# Mutating a helical minibinder against HypC

The surface covered by this binder joins the target's N-terminal residues, a patch of beta strands with nearby loops, and one face of a helix. The target is HypC, a hydrogenase maturation protein from Gammaproteobacteria, and the 82-residue minibinder met it with its first and third helices. All structures and binding effects here were computed, not measured.

Target: MCLAIPMKIIELSNNIANCEAAGVRREVSVQLLLDQTIEVGDYILVHLGYAIQKIPAPDAVASRKTYDDMRAALALSKSPRRGKDHA

Starting binder: SARIDRLFATADRLIEMAIEEMLRGSSSLKRRLERELRDAERDKREGQRELERSGTGDEVAAIFYRGIQLQLREARAVIARL

In silico complex, binder last:
């Protein structure tokens, strides 16, 4: 499952942004956003190593919460059945 | 579920294809992507209705449908830029 992930720009040089989400840093191409003003501190959606959209901070927070909820739900659906059901 | 897996895969593919169109400087696939997006949105709504009718209260499935909704909204935003 390959998701468009909100990330924060922490460094910006040429057409490459160093971005962070959940403590993980990644280099991201911003070549698709060259027609827009982007700055350190902005939030962007990242997919396949490209910044595809600049988004407001509240939207980035909301989407991160949704992904966190899914990650927790996925862990619940996969983990407990193995230790519980041998019949 | 197969529907949930299929919908996540569709959303990923739509976003990827839209990115490739933007890198190419093309909008030739825009109408196709919009049609596939509408179909996926319809499939999602059908899955949500089935979940509601089941009466099971499956919170895990409900969380996954919220994630699918988010991904399809993001696909819509990218496709709109084409």
């Amino acid at each position: 499952m390959c998701l468009a992930i909100p990330m924060k720009i922490i460094e910006l040089s040429n057409n490459i942004a160093n971005c962070e989400a959940a403590g993980v840093r990644r280099e991201v191409s911003v070549q698709l956003l060259l027609d827009q003003t982007i700055e350190v501190g902005d939030y962007i959606l990242v997919h396949l190593g490209y910044a595809i959209q600049k988004i407001p901070a509240p939207d980035a927070v909301a989407s991160r919460k949704t992904y966190d909820d899914m990650r927790a739900a996925l862990a619940l659906s996969k983990s407990p059945r193995r230790g519980k059901d041998h019949a | 579920s197969a529907r949930i897996d299929r919908l996540f895969a569709t959303a990923d593919r739509l976003i990827e294809m839209a990115i490739e169109e933007m890198l190419r400087g093309s909008s030739s696939l825009k109408r196709r992507l919009e049609r596939e997006l509408r179909d996926a949105e319809r499939d999602k709504r059908e899955g949500q209705r089935e979940l509601e009718r089941s009466g099971t209260g499956d919170e895990v499935a409900a969380i996954f449908y919220r994630g699918i909704q988010l991904q399809l909204r993001e696909a819509r935003a990218v496709i709109a830029r084409l």

Each mutant was made from the baseline, the best binder up to that point.

1. Ile19 to Met was paired with Phe64 to Ala. Ile19, in helix 1, had touched target His47, Tyr50 and Ile52, and Phe64, in helix 3, target Met70, Ala73 and Leu74. The mutant scored far below the baseline. It could not be placed reliably on HypC, so neither mutation can be blamed individually.

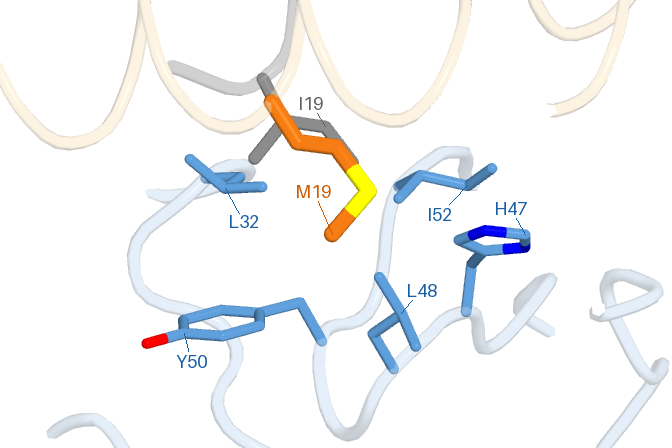
Ile19 to Met, with the old side chain gray, the new one orange, and target residues including His47, Tyr50 and Ile52 blue. Only one of the repeated predictions is pictured each time, with dashes for its possible hydrogen bonds; the text goes by what most predictions agree on, which may be fewer bonds.

2. Leu70 to Ala and Val78 to Ala shortened two helix 3 side chains. Leu70 had rested on target Ser63, Thr66 and Tyr67, and Val78 on target Ile52. Computed binding hardly moved, and the baseline stayed. Most of that packing vanished, perhaps offset by a new hydrogen bond from binder Asp12 to the target's Cys2 backbone.

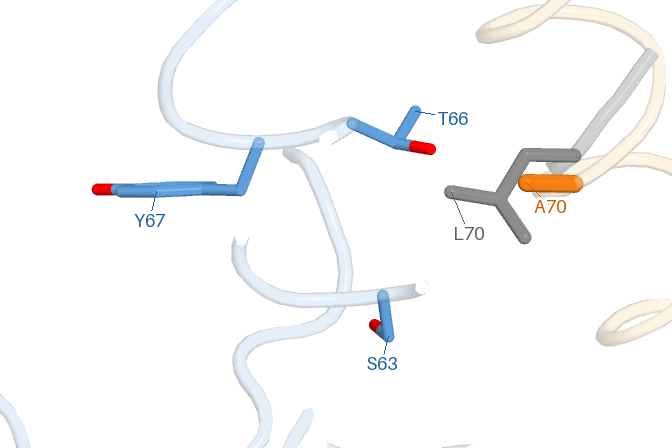
Leu70 to Ala beside target Ser63, Thr66 and Tyr67.

3. Glu16 to Thr changed a helix 1 residue lying against target Leu48. The modelled interface improved greatly, making this the baseline. Thr16 kept that contact and hydrogen-bonded to target His47, suggesting that a short hydroxyl-bearing side chain suited the spot. Binder Gln71 also gained a hydrogen bond to the target's Ala4 backbone, while binder Glu74 lost one to target Tyr67.

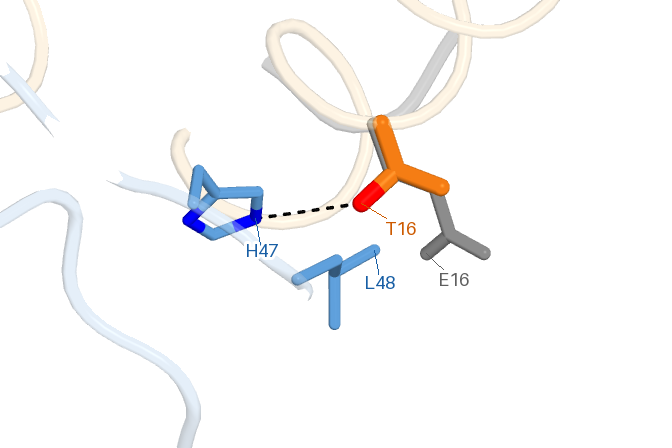
Glu16 to Thr with target His47 and Leu48.

4. Ile15 to Leu moved the branch point of a helix 1 side chain touching target His47. This was predicted to destabilize the complex and was dropped. Leu15 reached target Ile52 as well, but the hydrogen bonds gained in mutant 3 disappeared, possibly because the binder sat differently.

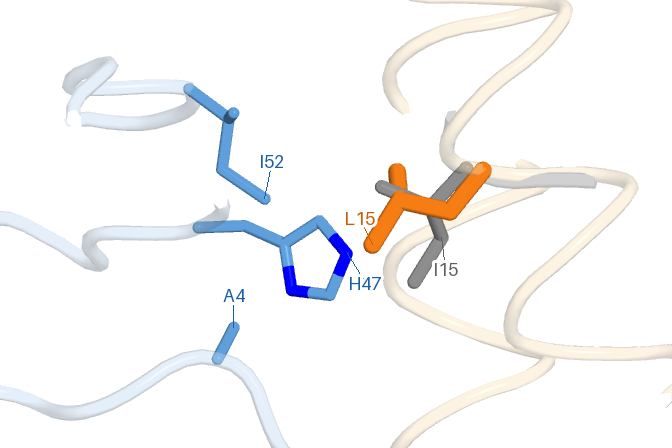
Ile15 to Leu near target Ala4, His47 and Ile52.

5. Phe64 to Met replaced the ring lying on Met70, Ala73 and Leu74 of the target helix. The mutant scored level with the baseline and was not kept. Met64 still touched target Ala73 and Leu74, so a flexible hydrophobic chain seemed an adequate substitute.

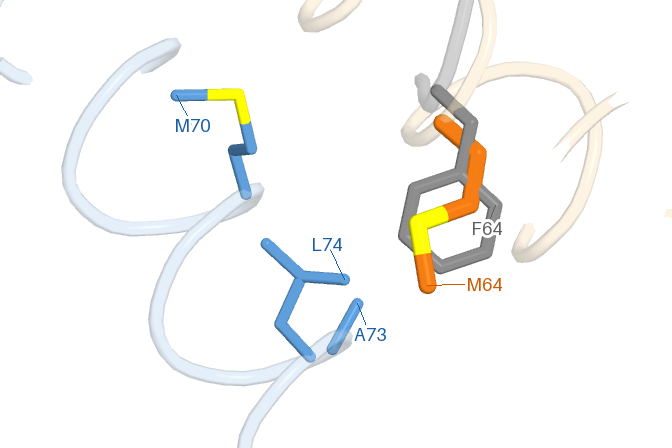
Phe64 to Met with target Met70, Ala73 and Leu74.

6. Thr16 to Ile came with Ile19 to Tyr. Thr16 had contacted target His47 and Leu48, and Ile19 target Leu32, His47, Tyr50 and Ile52. Computed binding went down sharply. Ile16 kept its neighbours but lacked the hydrogen-bonding hydroxyl, while the bulkier Tyr19 lost target His47 and Tyr50. Either loss could have mattered.

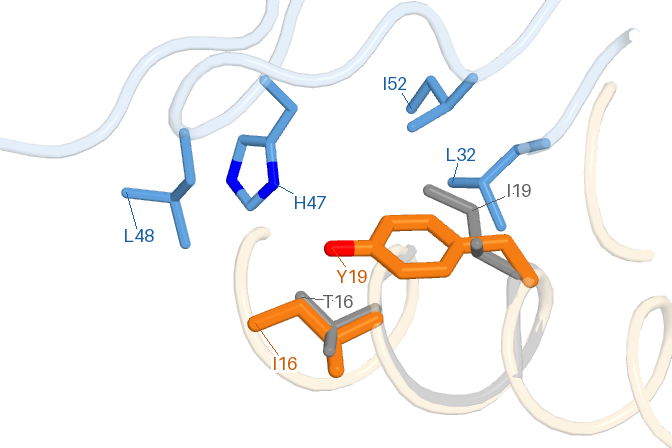
Thr16 to Ile and Ile19 to Tyr near target Leu32, His47, Leu48 and Ile52, with the old binder overlaid on the new pose.

7. Ile68 to Val and Val78 to Ala trimmed helix 3, where Ile68 had no lasting target contact and Val78 had touched target Ile52. The pair scored above the baseline, and both were carried forward. Val68 remained out of contact and Ala78 only grazed target Ile52 and Gln53, leaving the gain unexplained.

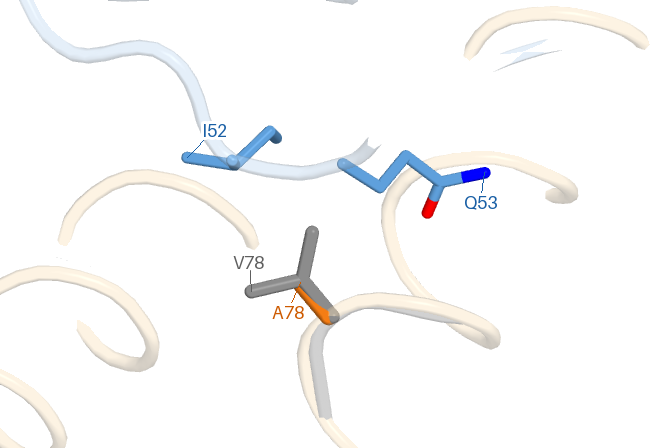
Val78 to Ala beside target Ile52 and Gln53.

8. Gln71 to Tyr altered a helix 3 residue that had nestled against target Leu3 and Ala4, hydrogen-bonding to the target's Ala4 backbone and Tyr67. The modelled interface deteriorated badly. Tyr71 retained only target Leu3, and binder Leu70 parted from target Tyr67. The ring was probably too bulky for this site.

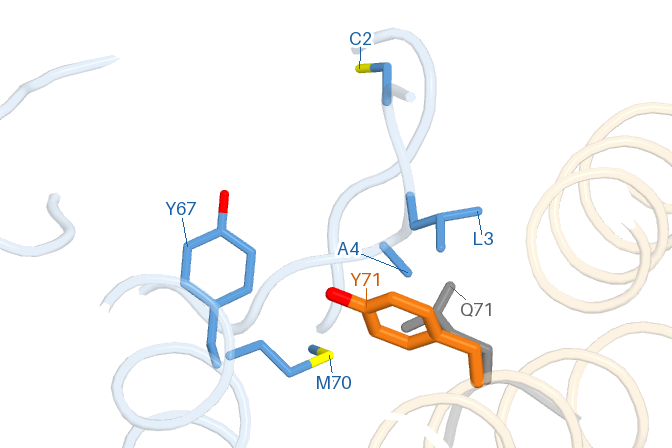
Gln71 to Tyr among target Cys2, Leu3, Ala4, Tyr67 and Met70.

9. Glu74 to Ala removed a helix 3 charge that had lain against Leu45, on a target strand. The mutation was predicted to stabilize the complex and joined the baseline. Ala74 merely brushed target Ala4, Leu45 and Ile52, and binder Arg81 gained a salt bridge to target Asp35. Taking a carboxylate out of nonpolar surroundings may have lowered the cost of shedding water.

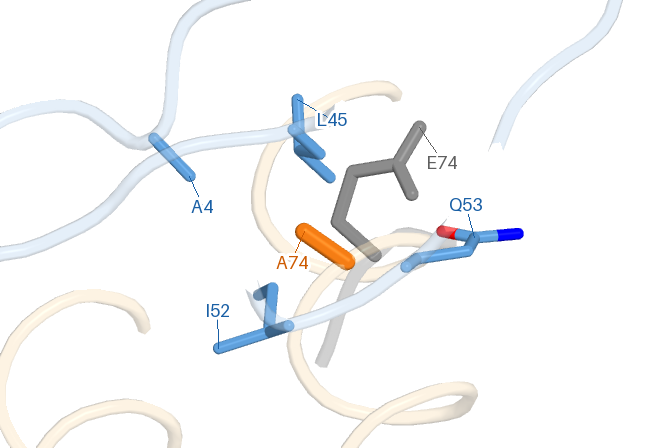
Glu74 to Ala with target Ala4, Leu45, Ile52 and Gln53.

10. Gln71 to His put a small polar ring where the amide had bonded to target Ala4 and Tyr67. Computed binding went down. His71 kept the Ala4 backbone bond but only leaned on target Tyr67, and binder Arg81 lost its bond to the target's Ile52 backbone. The rigid ring may have shifted helix 3.

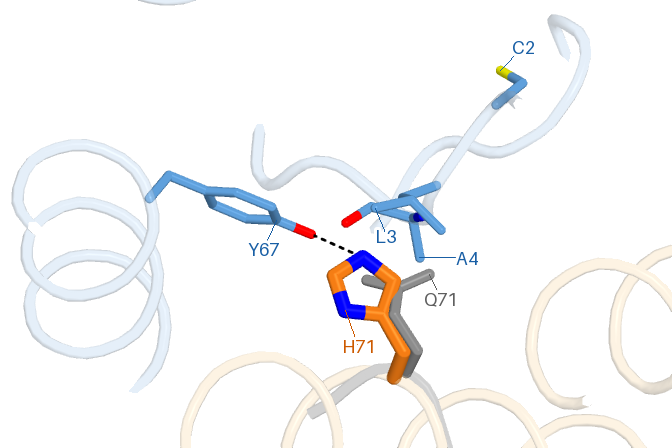
Gln71 to His near target Cys2, Leu3, Ala4 and Tyr67.

11. Met22 to Glu accompanied Gln71 to Met. Met22, in helix 1, had touched target Leu32, and Gln71 target Leu3, Ala4 and Tyr67. The pair was expected neither to help nor to hurt, and was set aside. Glu22 still met target Leu32, and Met71 fitted against target Leu3 and Ala4 without hydrogen bonds. A flexible shape may matter more at 71 than those bonds, although Glu22 could have masked a cost.

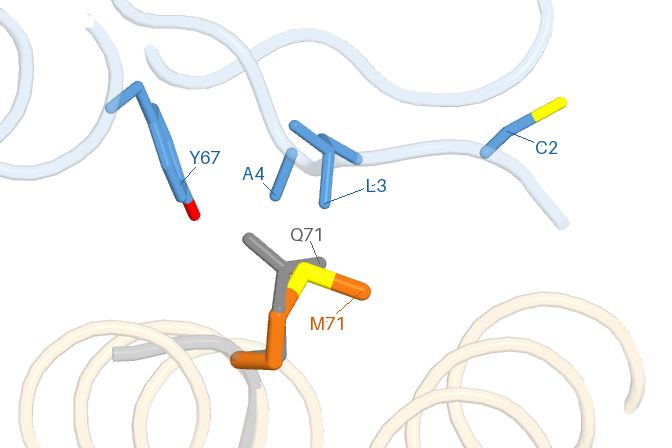
Gln71 to Met with target Cys2, Leu3, Ala4 and Tyr67.

12. Leu23 to Ala cut back a helix 1 side chain spanning target Gln31, Leu32 and Tyr50. This mutant scored below the baseline. Ala23 scarcely reached target Leu32, so the likely cost was lost hydrophobic cover where loop and strand meet.

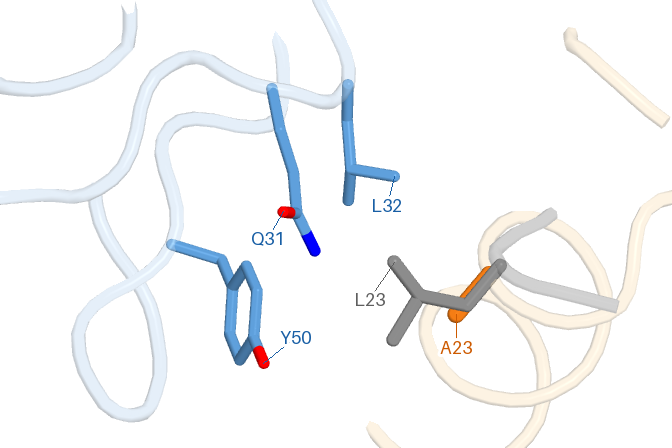
Leu23 to Ala beside target Gln31, Leu32 and Tyr50.

13. Gln71 to Phe exchanged the amide beside target Leu3, Ala4 and Tyr67 for a nonpolar ring. The change was expected to hurt binding. Phe71 touched target Leu3 and Tyr67 without hydrogen bonds, while binder Phe8 lost target Leu3 and binder Asp12 lost target Cys2. The ring seemingly crowded the target's N-terminus.

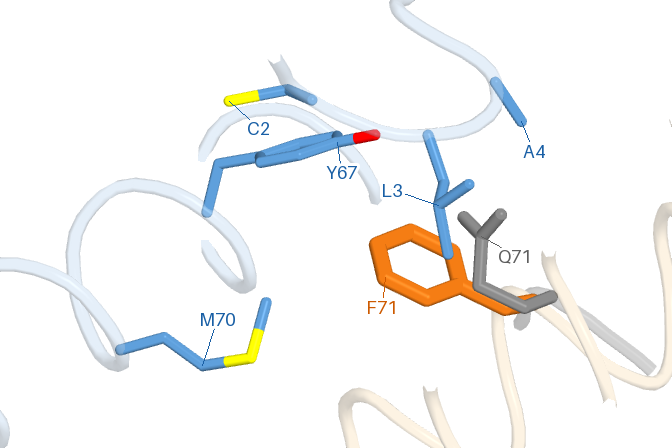
Gln71 to Phe among target Cys2, Leu3, Ala4, Tyr67 and Met70.

14. Ile19 to Val was combined with Ala78 to Ser. Ile19 had sat against target His47, Tyr50 and Ile52, while Ala78 had no persistent partner. The modelled interface fared about the same, and the baseline stood. Val19 touched target Leu32 and Tyr50, and Ser78 skimmed target Ile52. A smaller branched residue apparently found alternative packing at 19.

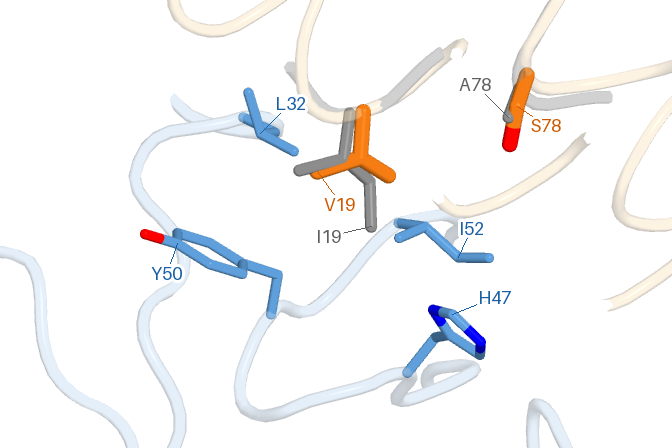
Ile19 to Val and Ala78 to Ser with target Leu32, His47, Tyr50 and Ile52.

15. Lys44 to Leu, in helix 2, and Thr56 to Ser, in a loop, changed residues with no regular target contact. Computed binding held steady, and neither was kept. The new side chains also stayed off the interface, which probably explains the result.

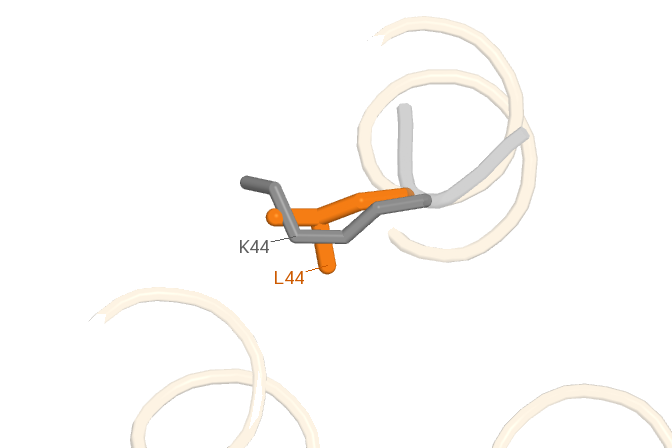
Lys44 to Leu, with no target residue near enough to draw.

16. Ile15 to Leu was tried on the updated baseline, where Ile15 still touched target His47. It scored about even and was not adopted. Leu15 simply kept that contact. Compared with mutant 4, this suggests that the swap's cost depended on the rest of the binder.

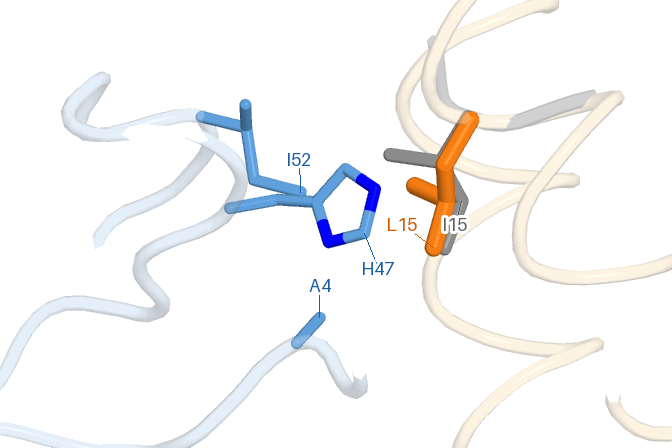
Ile15 to Leu beside target Ala4, His47 and Ile52.

The best design was mutant 9, which carried Glu16 to Thr, Ile68 to Val, Glu74 to Ala and Val78 to Ala. Its predicted binding was far better than the starting binder's.

Final binder: SARIDRLFATADRLITMAIEEMLRGSSSLKRRLERELRDAERDKREGQRELERSGTGDEVAAIFYRGVQLQLRAARAAIARL

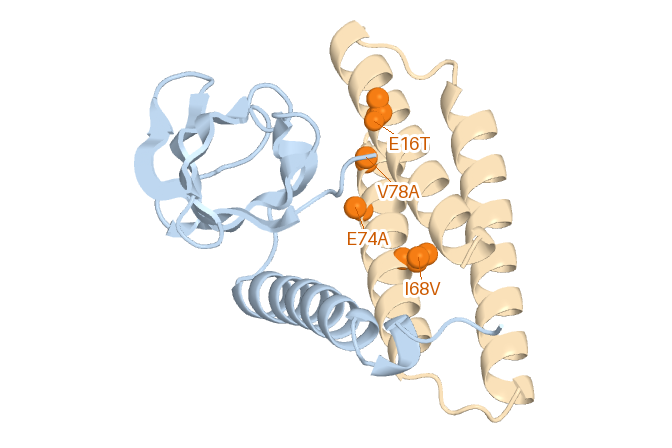
The final complex, with the target pale blue, the binder pale orange, and side chains that differ from the start as orange spheres.

On binder helix 1, the predictions favored short hydrogen-bonding residues facing target His47: Thr16, the clearest single gain, alongside the untested Asp12. They also favored a branched aliphatic residue at binder position 19, and a leucine-sized one at 23 to cover target Leu32 and Tyr50.

On binder helix 3, they favored a sizeable hydrophobic residue such as Phe or Met at 64, a flexible chain such as Gln at 71, and small, uncharged Ala at 74, with Ala also acceptable at 78. Binder Phe8 and Arg81, never varied, engaged the target's N-terminus and its loop around Asp35, respectively.

The modelled results argued against rings at binder position 71, Glu at 16 or 74, and Ala at 23. Met or Tyr at 19, Ile at 16 and Ala at 64 also deserve caution, though each was tested only alongside another mutation.